Client: My target is an ATP synthase F1 complex delta/epsilon subunit N-terminal domain-containing protein from unclassified Candidatus Rokubacteria: MTGIFKVSIFDQGRKLYDAVASQVTLPGVEGELAVLDFHGPMISLLKAGRISVDGKYLPIRQGVALVDRNELLVLVER

My starting design is an antibody Fv: VH: EVKLLESGGGLVQPGGSQKLSCAASGFTFSNFVMSWVRQAPGKGLEWIGEIQSSGSQMNYTPSLKDKFIISRDNAKNTLYLQMSKVRSEDTALYYCARLFSNYGDYWGQGTTLTVSS VL: DIVMTQAAFSNPVTLGTSASISCRSSKSFDDEDLGLILYWYLQKPGQSPQLLIYQYSKRASGVPDRFSSSGSGTDFTLRISRVEAEDVGVYYCAQASFDDLTFGGGTKLEIK

Co-folded model of the target and the binder:
Amino acid sequence: MTGIFKVSIFDQGRKLYDAVASQVTLPGVEGELAVLDFHGPMISLLKAGRISVDGKYLPIRQGVALVDRNELLVLVER
Amino acid sequence: EVKLLESGGGLVQPGGSQKLSCAASGFTFSNFVMSWVRQAPGKGLEWIGEIQSSGSQMNYTPSLKDKFIISRDNAKNTLYLQMSKVRSEDTALYYCARLFSNYGDYWGQGTTLTVSS
Amino acid sequence: DIVMTQAAFSNPVTLGTSASISCRSSKSFDDEDLGLILYWYLQKPGQSPQLLIYQYSKRASGVPDRFSSSGSGTDFTLRISRVEAEDVGVYYCAQASFDDLTFGGGTKLEIK
């Protein structure tokens, strides 16, 4: 397996995840999004649903995802 | 080659404290979530908890939350498990693990803690 | 607070035949969730656990295709076709959520 990127997930300032991952899926408002390494820069609004990080999932009510320079930042409300 | 080597087990009196260590090599330790799992003699696996890569956040099995403290020293590539007020039911083989489903799992050989009655 | 329940022993099997290891969760999972949360491990005698199946149905590296996973809702099965002597050990199912990992009690595979 190759292709990893840094992932940080926050809930109201509390860091829920802070490590590398190879695949993240997000419940984007326009549909499910998959984030892999070398993903281009983006900002996406998240609806109620589930985030998955390499086989672990997190239910959320809403959020925002930001990808920049091979890092994913996700701000969520549970 | 990924290697995880636990140490610090041995015989401990009930009510005592013990700190286990896990030396990591063969990967960038500071990039990964690390876990402790234990196995009492003749029993199944019990996840104790995990610590995020920076060391700033830990998650624990709820019944163990106030008894165990997981920490890490990324400069020394070392994971720690601090145990307090140990009891006979804490007698177990303690595994250090990197549980990361898409990268494969890596487990140490474990270190045995024995709590005398 | 998800509990994973397994019988302590499988029905004994003859080498070369199929075995099934059952696992039951306290929470029902829909098919979308299963691809995210269900794992199977083998612990051979005297060894550390090894991952067999991750994310419900994906085989870990080096795991032969005679191992497969199935099930839905609360009932899950690991199937081992053409059981070999090296398959002896204790099989654990596990569920992983974001801040929790729960193993079943383990099922010992017995050979006739």

How does it sit?

Consultant: The structures and binding effects we discuss are all predicted, not measured. Numbering is sequential along each chain. Binder residues carry HC (heavy) or LC (light), and unprefixed residues are the target's.

HC N31 and HC S53 form backbone hydrogen bonds with V20 and D18 on one target strand, while HC Y103 rests on I4. LC F98 nestles among L16, Y17, V53, K56, Y57 and L58. Salt bridges join HC E50 to K56 and LC D33 to R50.

Client: HC S54 hydrogen-bonds to D18, and LC F29 grazes Y57. Can I order HC S54->I with LC F29->Y without worrying about losing binding?

Consultant: Yes, predicted binding holds steady. HC I54 leans on D18, and LC Y29 has no lasting contact. Packing may make up for the lost hydrogen bond. The starting design remains our baseline.

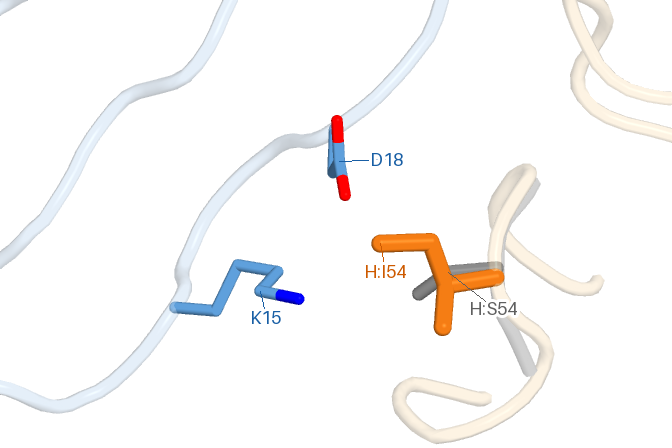
HC S54->I beside K15 and D18, with the old side chain gray, the new one orange and target residues blue. In every panel, a dashed line is a polar contact in that particular model; the description keeps to bonds found in a majority of the models.

Client: HC F100 brushes D54. Would you expect HC F100->L to destabilise the complex?

Consultant: No, modelled stability stays about the same, so the baseline stands. Leucine just reaches K56, apparently trading one marginal contact for another.

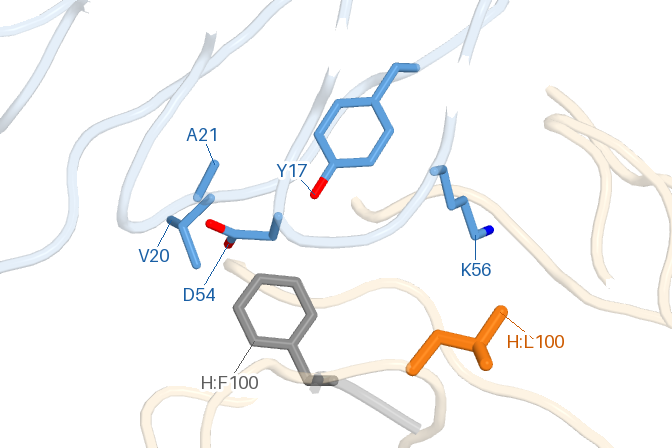
HC F100->L with target Y17, V20, A21, D54 and K56.

Client: LC I37 lies against Y57. Is the LC I37->Y design stronger or weaker than the baseline?

Consultant: Neither, it is predicted to be about on par. Tyrosine covers G55 as well as Y57, but that extra reach seems to add little, and isoleucine stays.

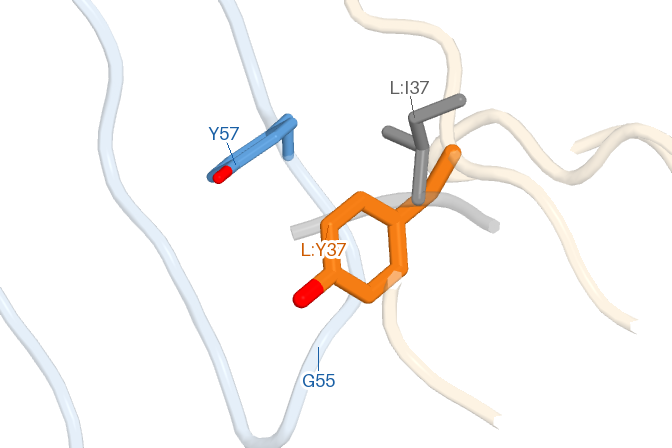
LC I37->Y with target G55 and Y57.

Client: LC L34 has no consistent target contact. How would you describe the impact of LC L34->K?

Consultant: Positive, the predictions say, and this design becomes the baseline. Lysine only skims P59, while the HC E50 salt bridge and a hydrogen bond from LC Y39 to the G55 backbone disappear. The contacts don't explain the gain.

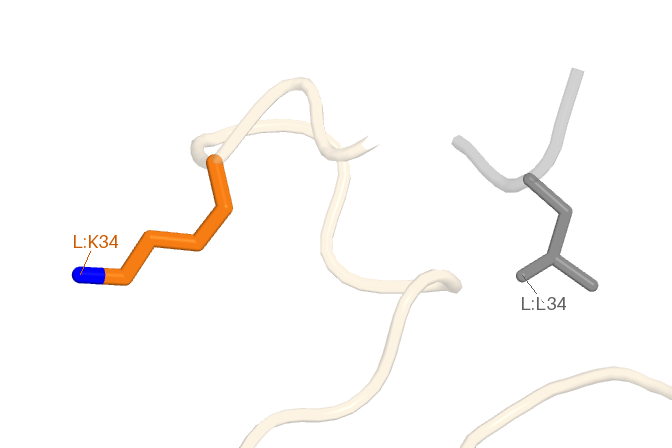
LC L34->K, with the old binder overlaid on the new pose and no target residue near enough to draw.

Client: LC E32 grazes R50 and P59, and LC F98 occupies the patch around Y17, V53 and L58. Does LC E32->Y with LC F98->S improve binding?

Consultant: No, predicted binding is far worse, and neither swap is kept. No reliable pose emerges. Small, polar serine plausibly leaves that hydrophobic patch unfilled, though the paired swaps prevent assigning blame.

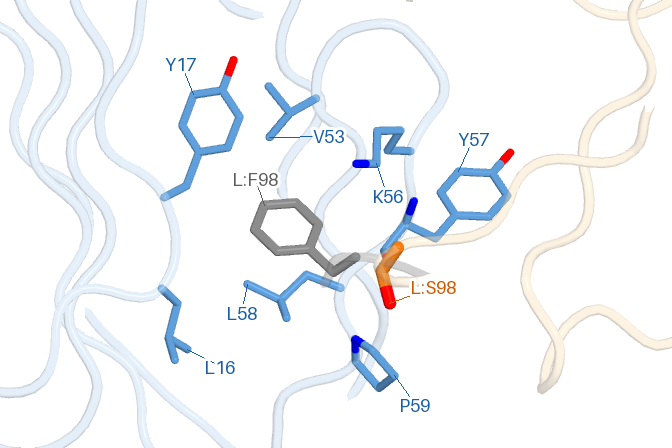
LC F98->S with target L16, Y17, V53, K56, Y57, L58 and P59.

Client: HC V33 just reaches A19, and LC Y39 brushes G55 and K56. Is HC V33->I with LC Y39->R worth pursuing?

Consultant: Not for binding, which is computed to be about unchanged. HC I33 presses on Y17 and A19 and the HC E50 salt bridge returns, but LC R39 makes no lasting contact. Gains and losses may cancel, and the baseline stays.

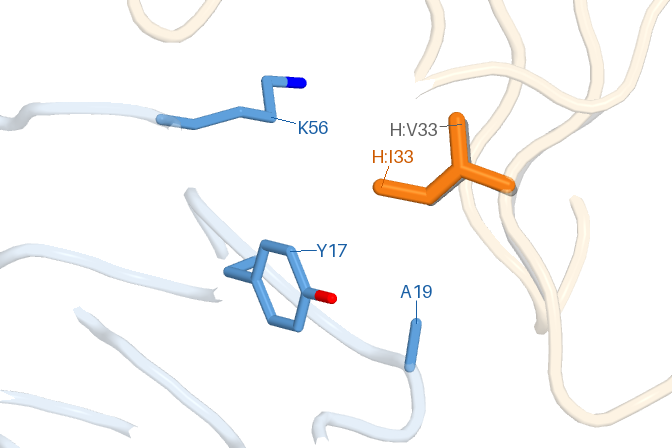
HC V33->I with target Y17, A19 and K56.

Client: HC F32 rests on V20. Can I order HC F32->W without losing binding?

Consultant: Yes, binding is expected to hold steady. Tryptophan also rests on V20, so the larger ring seems to offer nothing extra. The HC E50 salt bridge and LC Y39 hydrogen bond reappear without evident benefit. We keep phenylalanine.

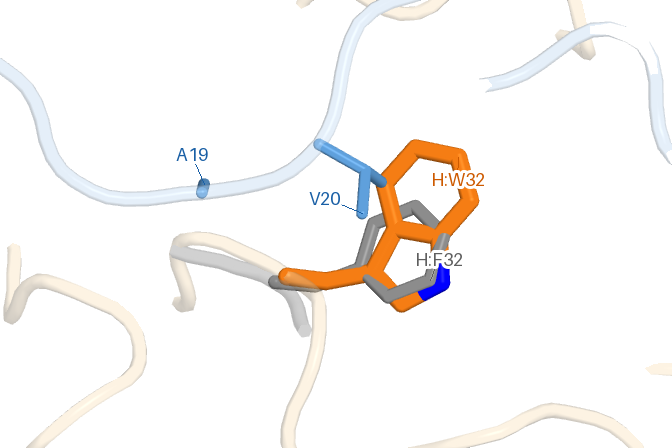
HC F32->W with target A19 and V20.

Client: HC Q52 hydrogen-bonds to the D18 backbone, LC I37 lies against Y57, and LC A96 has no regular target partner. Would you expect HC Q52->M, LC I37->S and LC A96->G together to destabilise the complex?

Consultant: No, the modelled complex is stabilised, and all three join the baseline. HC M52 lies along Y17 and D18, LC S37 still meets Y57, and LC G96 stays unengaged. Elsewhere, HC F100 gains contact with I4, and LC F98 with I9. Flexible, nonpolar methionine may suit the Y17 ring while the smaller residues let the loops settle, but no swap can be credited alone.

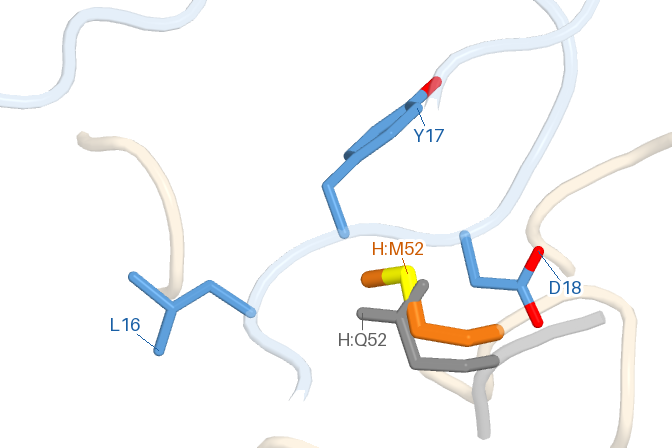
HC Q52->M with target L16, Y17 and D18.

Client: HC S54 hydrogen-bonds to D18, and HC Y103 sits on I4. Is the design with HC S54->E and HC Y103->F stronger or weaker?

Consultant: Weaker, by prediction, so both are dropped. HC E54 forms salt bridges with K6 and K15 but presses against the similarly charged D18. HC F103 leaves I4 and only skims S22. Despite new LC contacts with K56 and Y57, HC F100 loses I4 and V20, and HC S53 loses a hydrogen bond to D18. Repulsion, lost packing or both could be responsible.

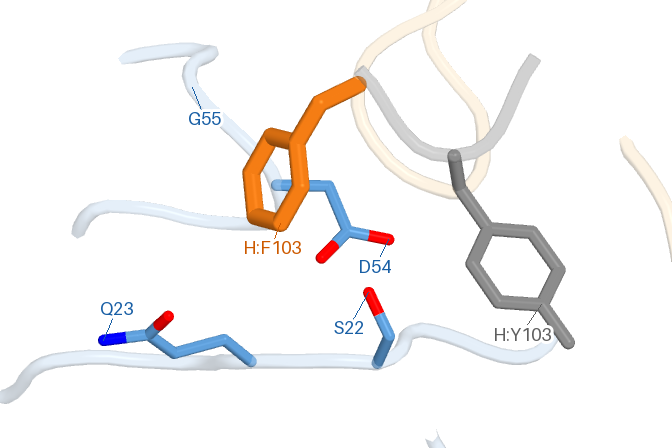
HC Y103->F with target S22, Q23, D54 and G55, the old binder overlaid on the new pose.

Client: HC N31 touches V20 and pairs with its backbone, while LC Y56 grazes Y57. What is the impact of HC N31->D with LC Y56->V?

Consultant: Negligible, as computed, so the baseline holds. HC D31 keeps both V20 interactions, probably because backbone pairing depends little on the side chain. LC V56 has no stable contact, LC Q55 picks up Y57, and LC F98 loses I9.

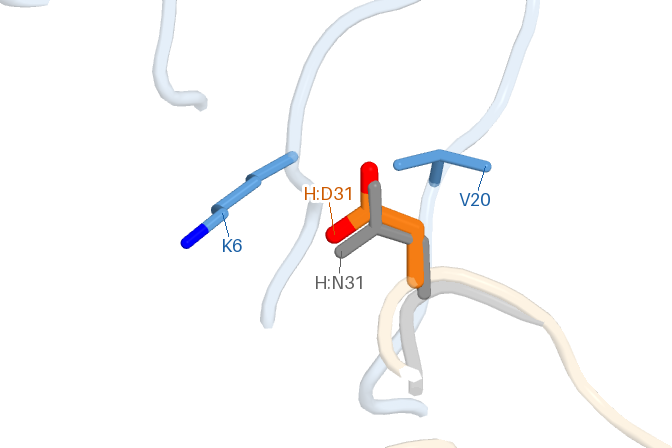
HC N31->D with target K6 and V20.

Client: LC F98 contacts I9, L16, Y17, V53, K56, Y57 and L58, with a backbone hydrogen bond to Y57. Does LC F98->I improve binding?

Consultant: No, it is predicted to be roughly neutral, and phenylalanine stays. Isoleucine retains Y17, V53, L58 and the backbone bond, suggesting that a sizeable hydrophobic side chain is enough here, even without a ring.

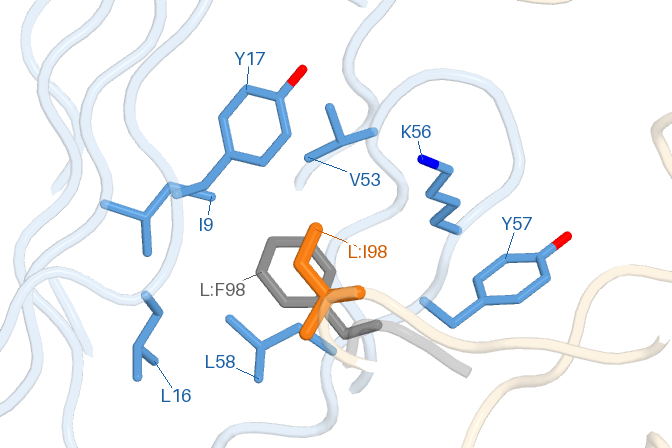
LC F98->I with target I9, L16, Y17, V53, K56, Y57 and L58.

Client: HC N31 pairs with V20, while HC S53 touches A19 and bonds to D18 through both backbone and hydroxyl. Is HC N31->D with HC S53->A worth pursuing?

Consultant: Yes, it is predicted to bind better, and both enter the baseline. HC D31 holds V20 as before. HC A53 lacks the hydroxyl but keeps the D18 backbone pairing and the A19 contact. A methyl group may fit there with less cost for shedding water. The earlier neutral design containing HC D31 points toward alanine, without isolating it.

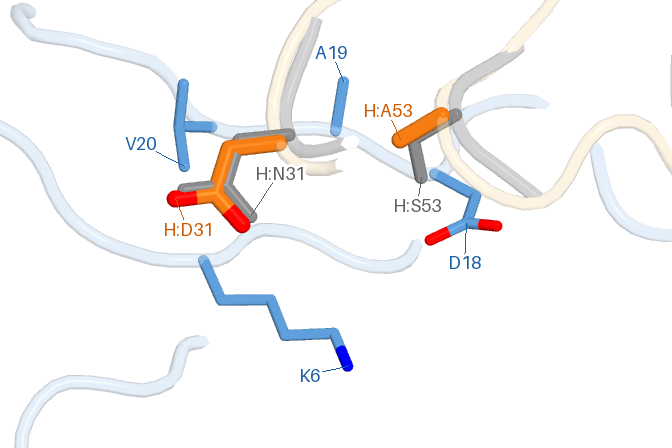
HC S53->A and HC N31->D with target K6, D18, A19 and V20.

Client: HC Q57 brushes R14 and K15, and LC D100 has no lasting contact. Can I order HC Q57->V with LC D100->L without risking binding?

Consultant: Yes, binding is expected to improve, making this the baseline. HC V57 settles against K15, perhaps on its hydrocarbon stem, while LC L100 remains unengaged. The gain could come from either swap. It survives the loss of the HC E50 salt bridge, the LC S37 contact with Y57 and the LC F98 contact with K56.

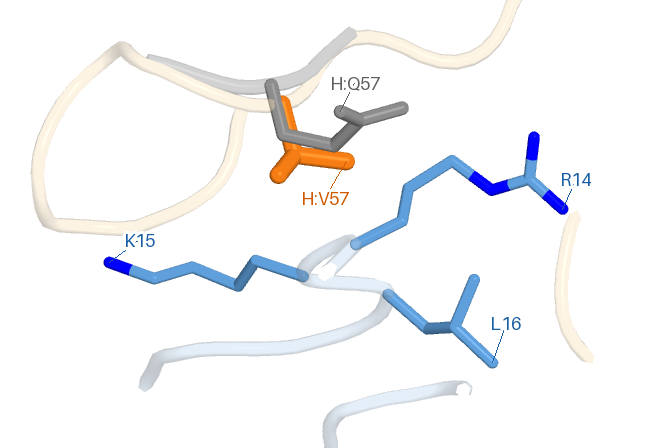
HC Q57->V with target R14, K15 and L16.

Client: HC V33 rests on Y17, HC A53 holds D18 and A19, and LC G35 skims R50 and Y57. Would you expect HC V33->Y, HC A53->W and LC G35->P to destabilise the complex?

Consultant: Yes, the predicted loss is large, and the baseline stands. There is no dependable pose to inspect. Bulky rings might crowd the paired strand, or proline might distort the LC loop, but these effects can't be separated.

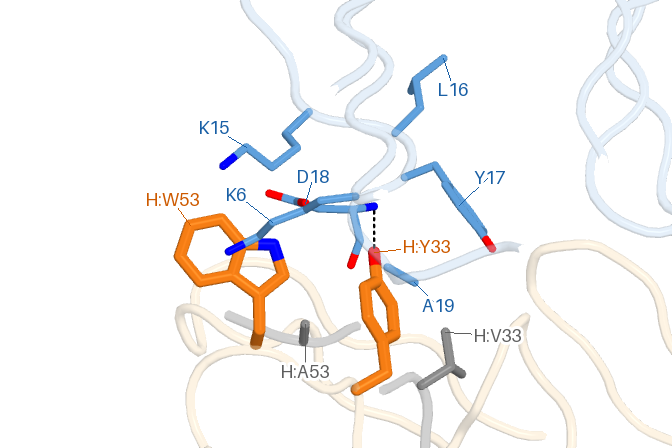
HC A53->W and HC V33->Y with target K6, K15, L16, Y17, D18 and A19.

Client: HC D31 pairs with V20, and LC D33 now has no regular target partner. Is the design with HC D31->M and LC D33->Y stronger or weaker?

Consultant: Neither, it is modelled as about on par and isn't carried forward. HC M31 keeps the V20 packing and backbone bond, and LC Y33 merely grazes R50. Neither negative charge appears essential.

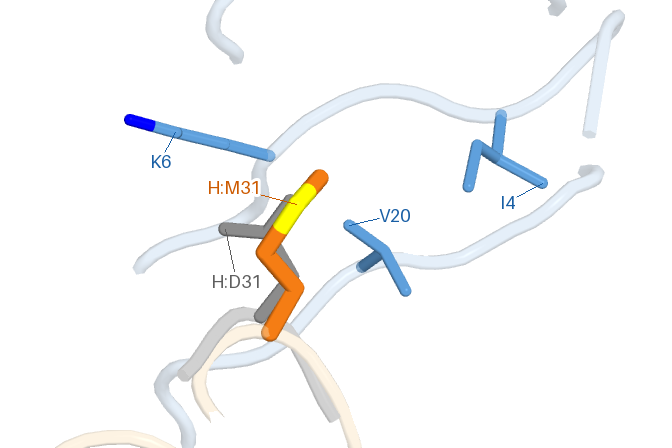
HC D31->M with target I4, K6 and V20.

Client: Which design comes out best overall?

Consultant: The one combining HC N31->D, HC Q52->M, HC S53->A, HC Q57->V, LC L34->K, LC I37->S, LC A96->G and LC D100->L. It is predicted to bind far better than the start, with a confidently modelled interface: VH: EVKLLESGGGLVQPGGSQKLSCAASGFTFSDFVMSWVRQAPGKGLEWIGEIMASGSVMNYTPSLKDKFIISRDNAKNTLYLQMSKVRSEDTALYYCARLFSNYGDYWGQGTTLTVSS VL: DIVMTQAAFSNPVTLGTSASISCRSSKSFDDEDKGLSLYWYLQKPGQSPQLLIYQYSKRASGVPDRFSSSGSGTDFTLRISRVEAEDVGVYYCAQGSFDLLTFGGGTKLEIK

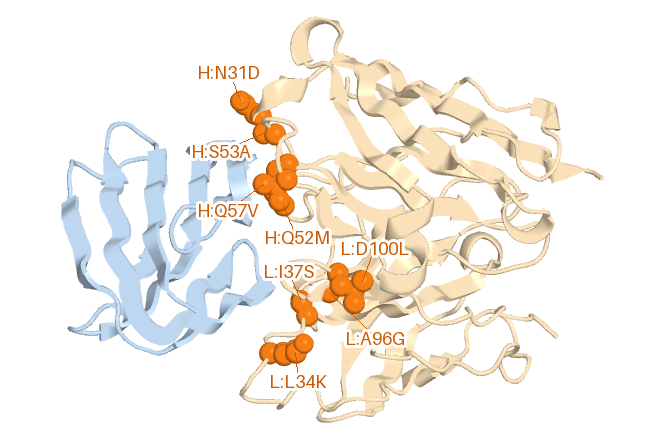
The whole final complex, with the target pale blue, the binder pale orange and side chains that differ from the start as orange spheres.

Client: So what does this target want from a binder?

Consultant: The predictions favor backbone pairing with D18 and V20, surrounded by nonpolar packing. That means a small residue at HC 53, while HC 31 accepts varied side chains. Alongside them, HC F32 covers V20, HC V33 and HC M52 cover Y17, and HC V57 meets K15.

They also favor a substantial hydrophobic residue at LC 98, either phenylalanine or isoleucine, against Y17, V53 and L58. In the best design, the rings of HC F100 and HC Y103 cover I4, while polar HC S54 and HC N102 hydrogen-bond to D18 and S22, respectively. The starting salt bridges look dispensable.

The cautions are less certain because they come from combined swaps. Avoid a small polar residue at LC 98, bulky rings at HC 33 and HC 53 together with proline at LC 35, and an acid beside D18 together with loss of the HC Y103 hydroxyl.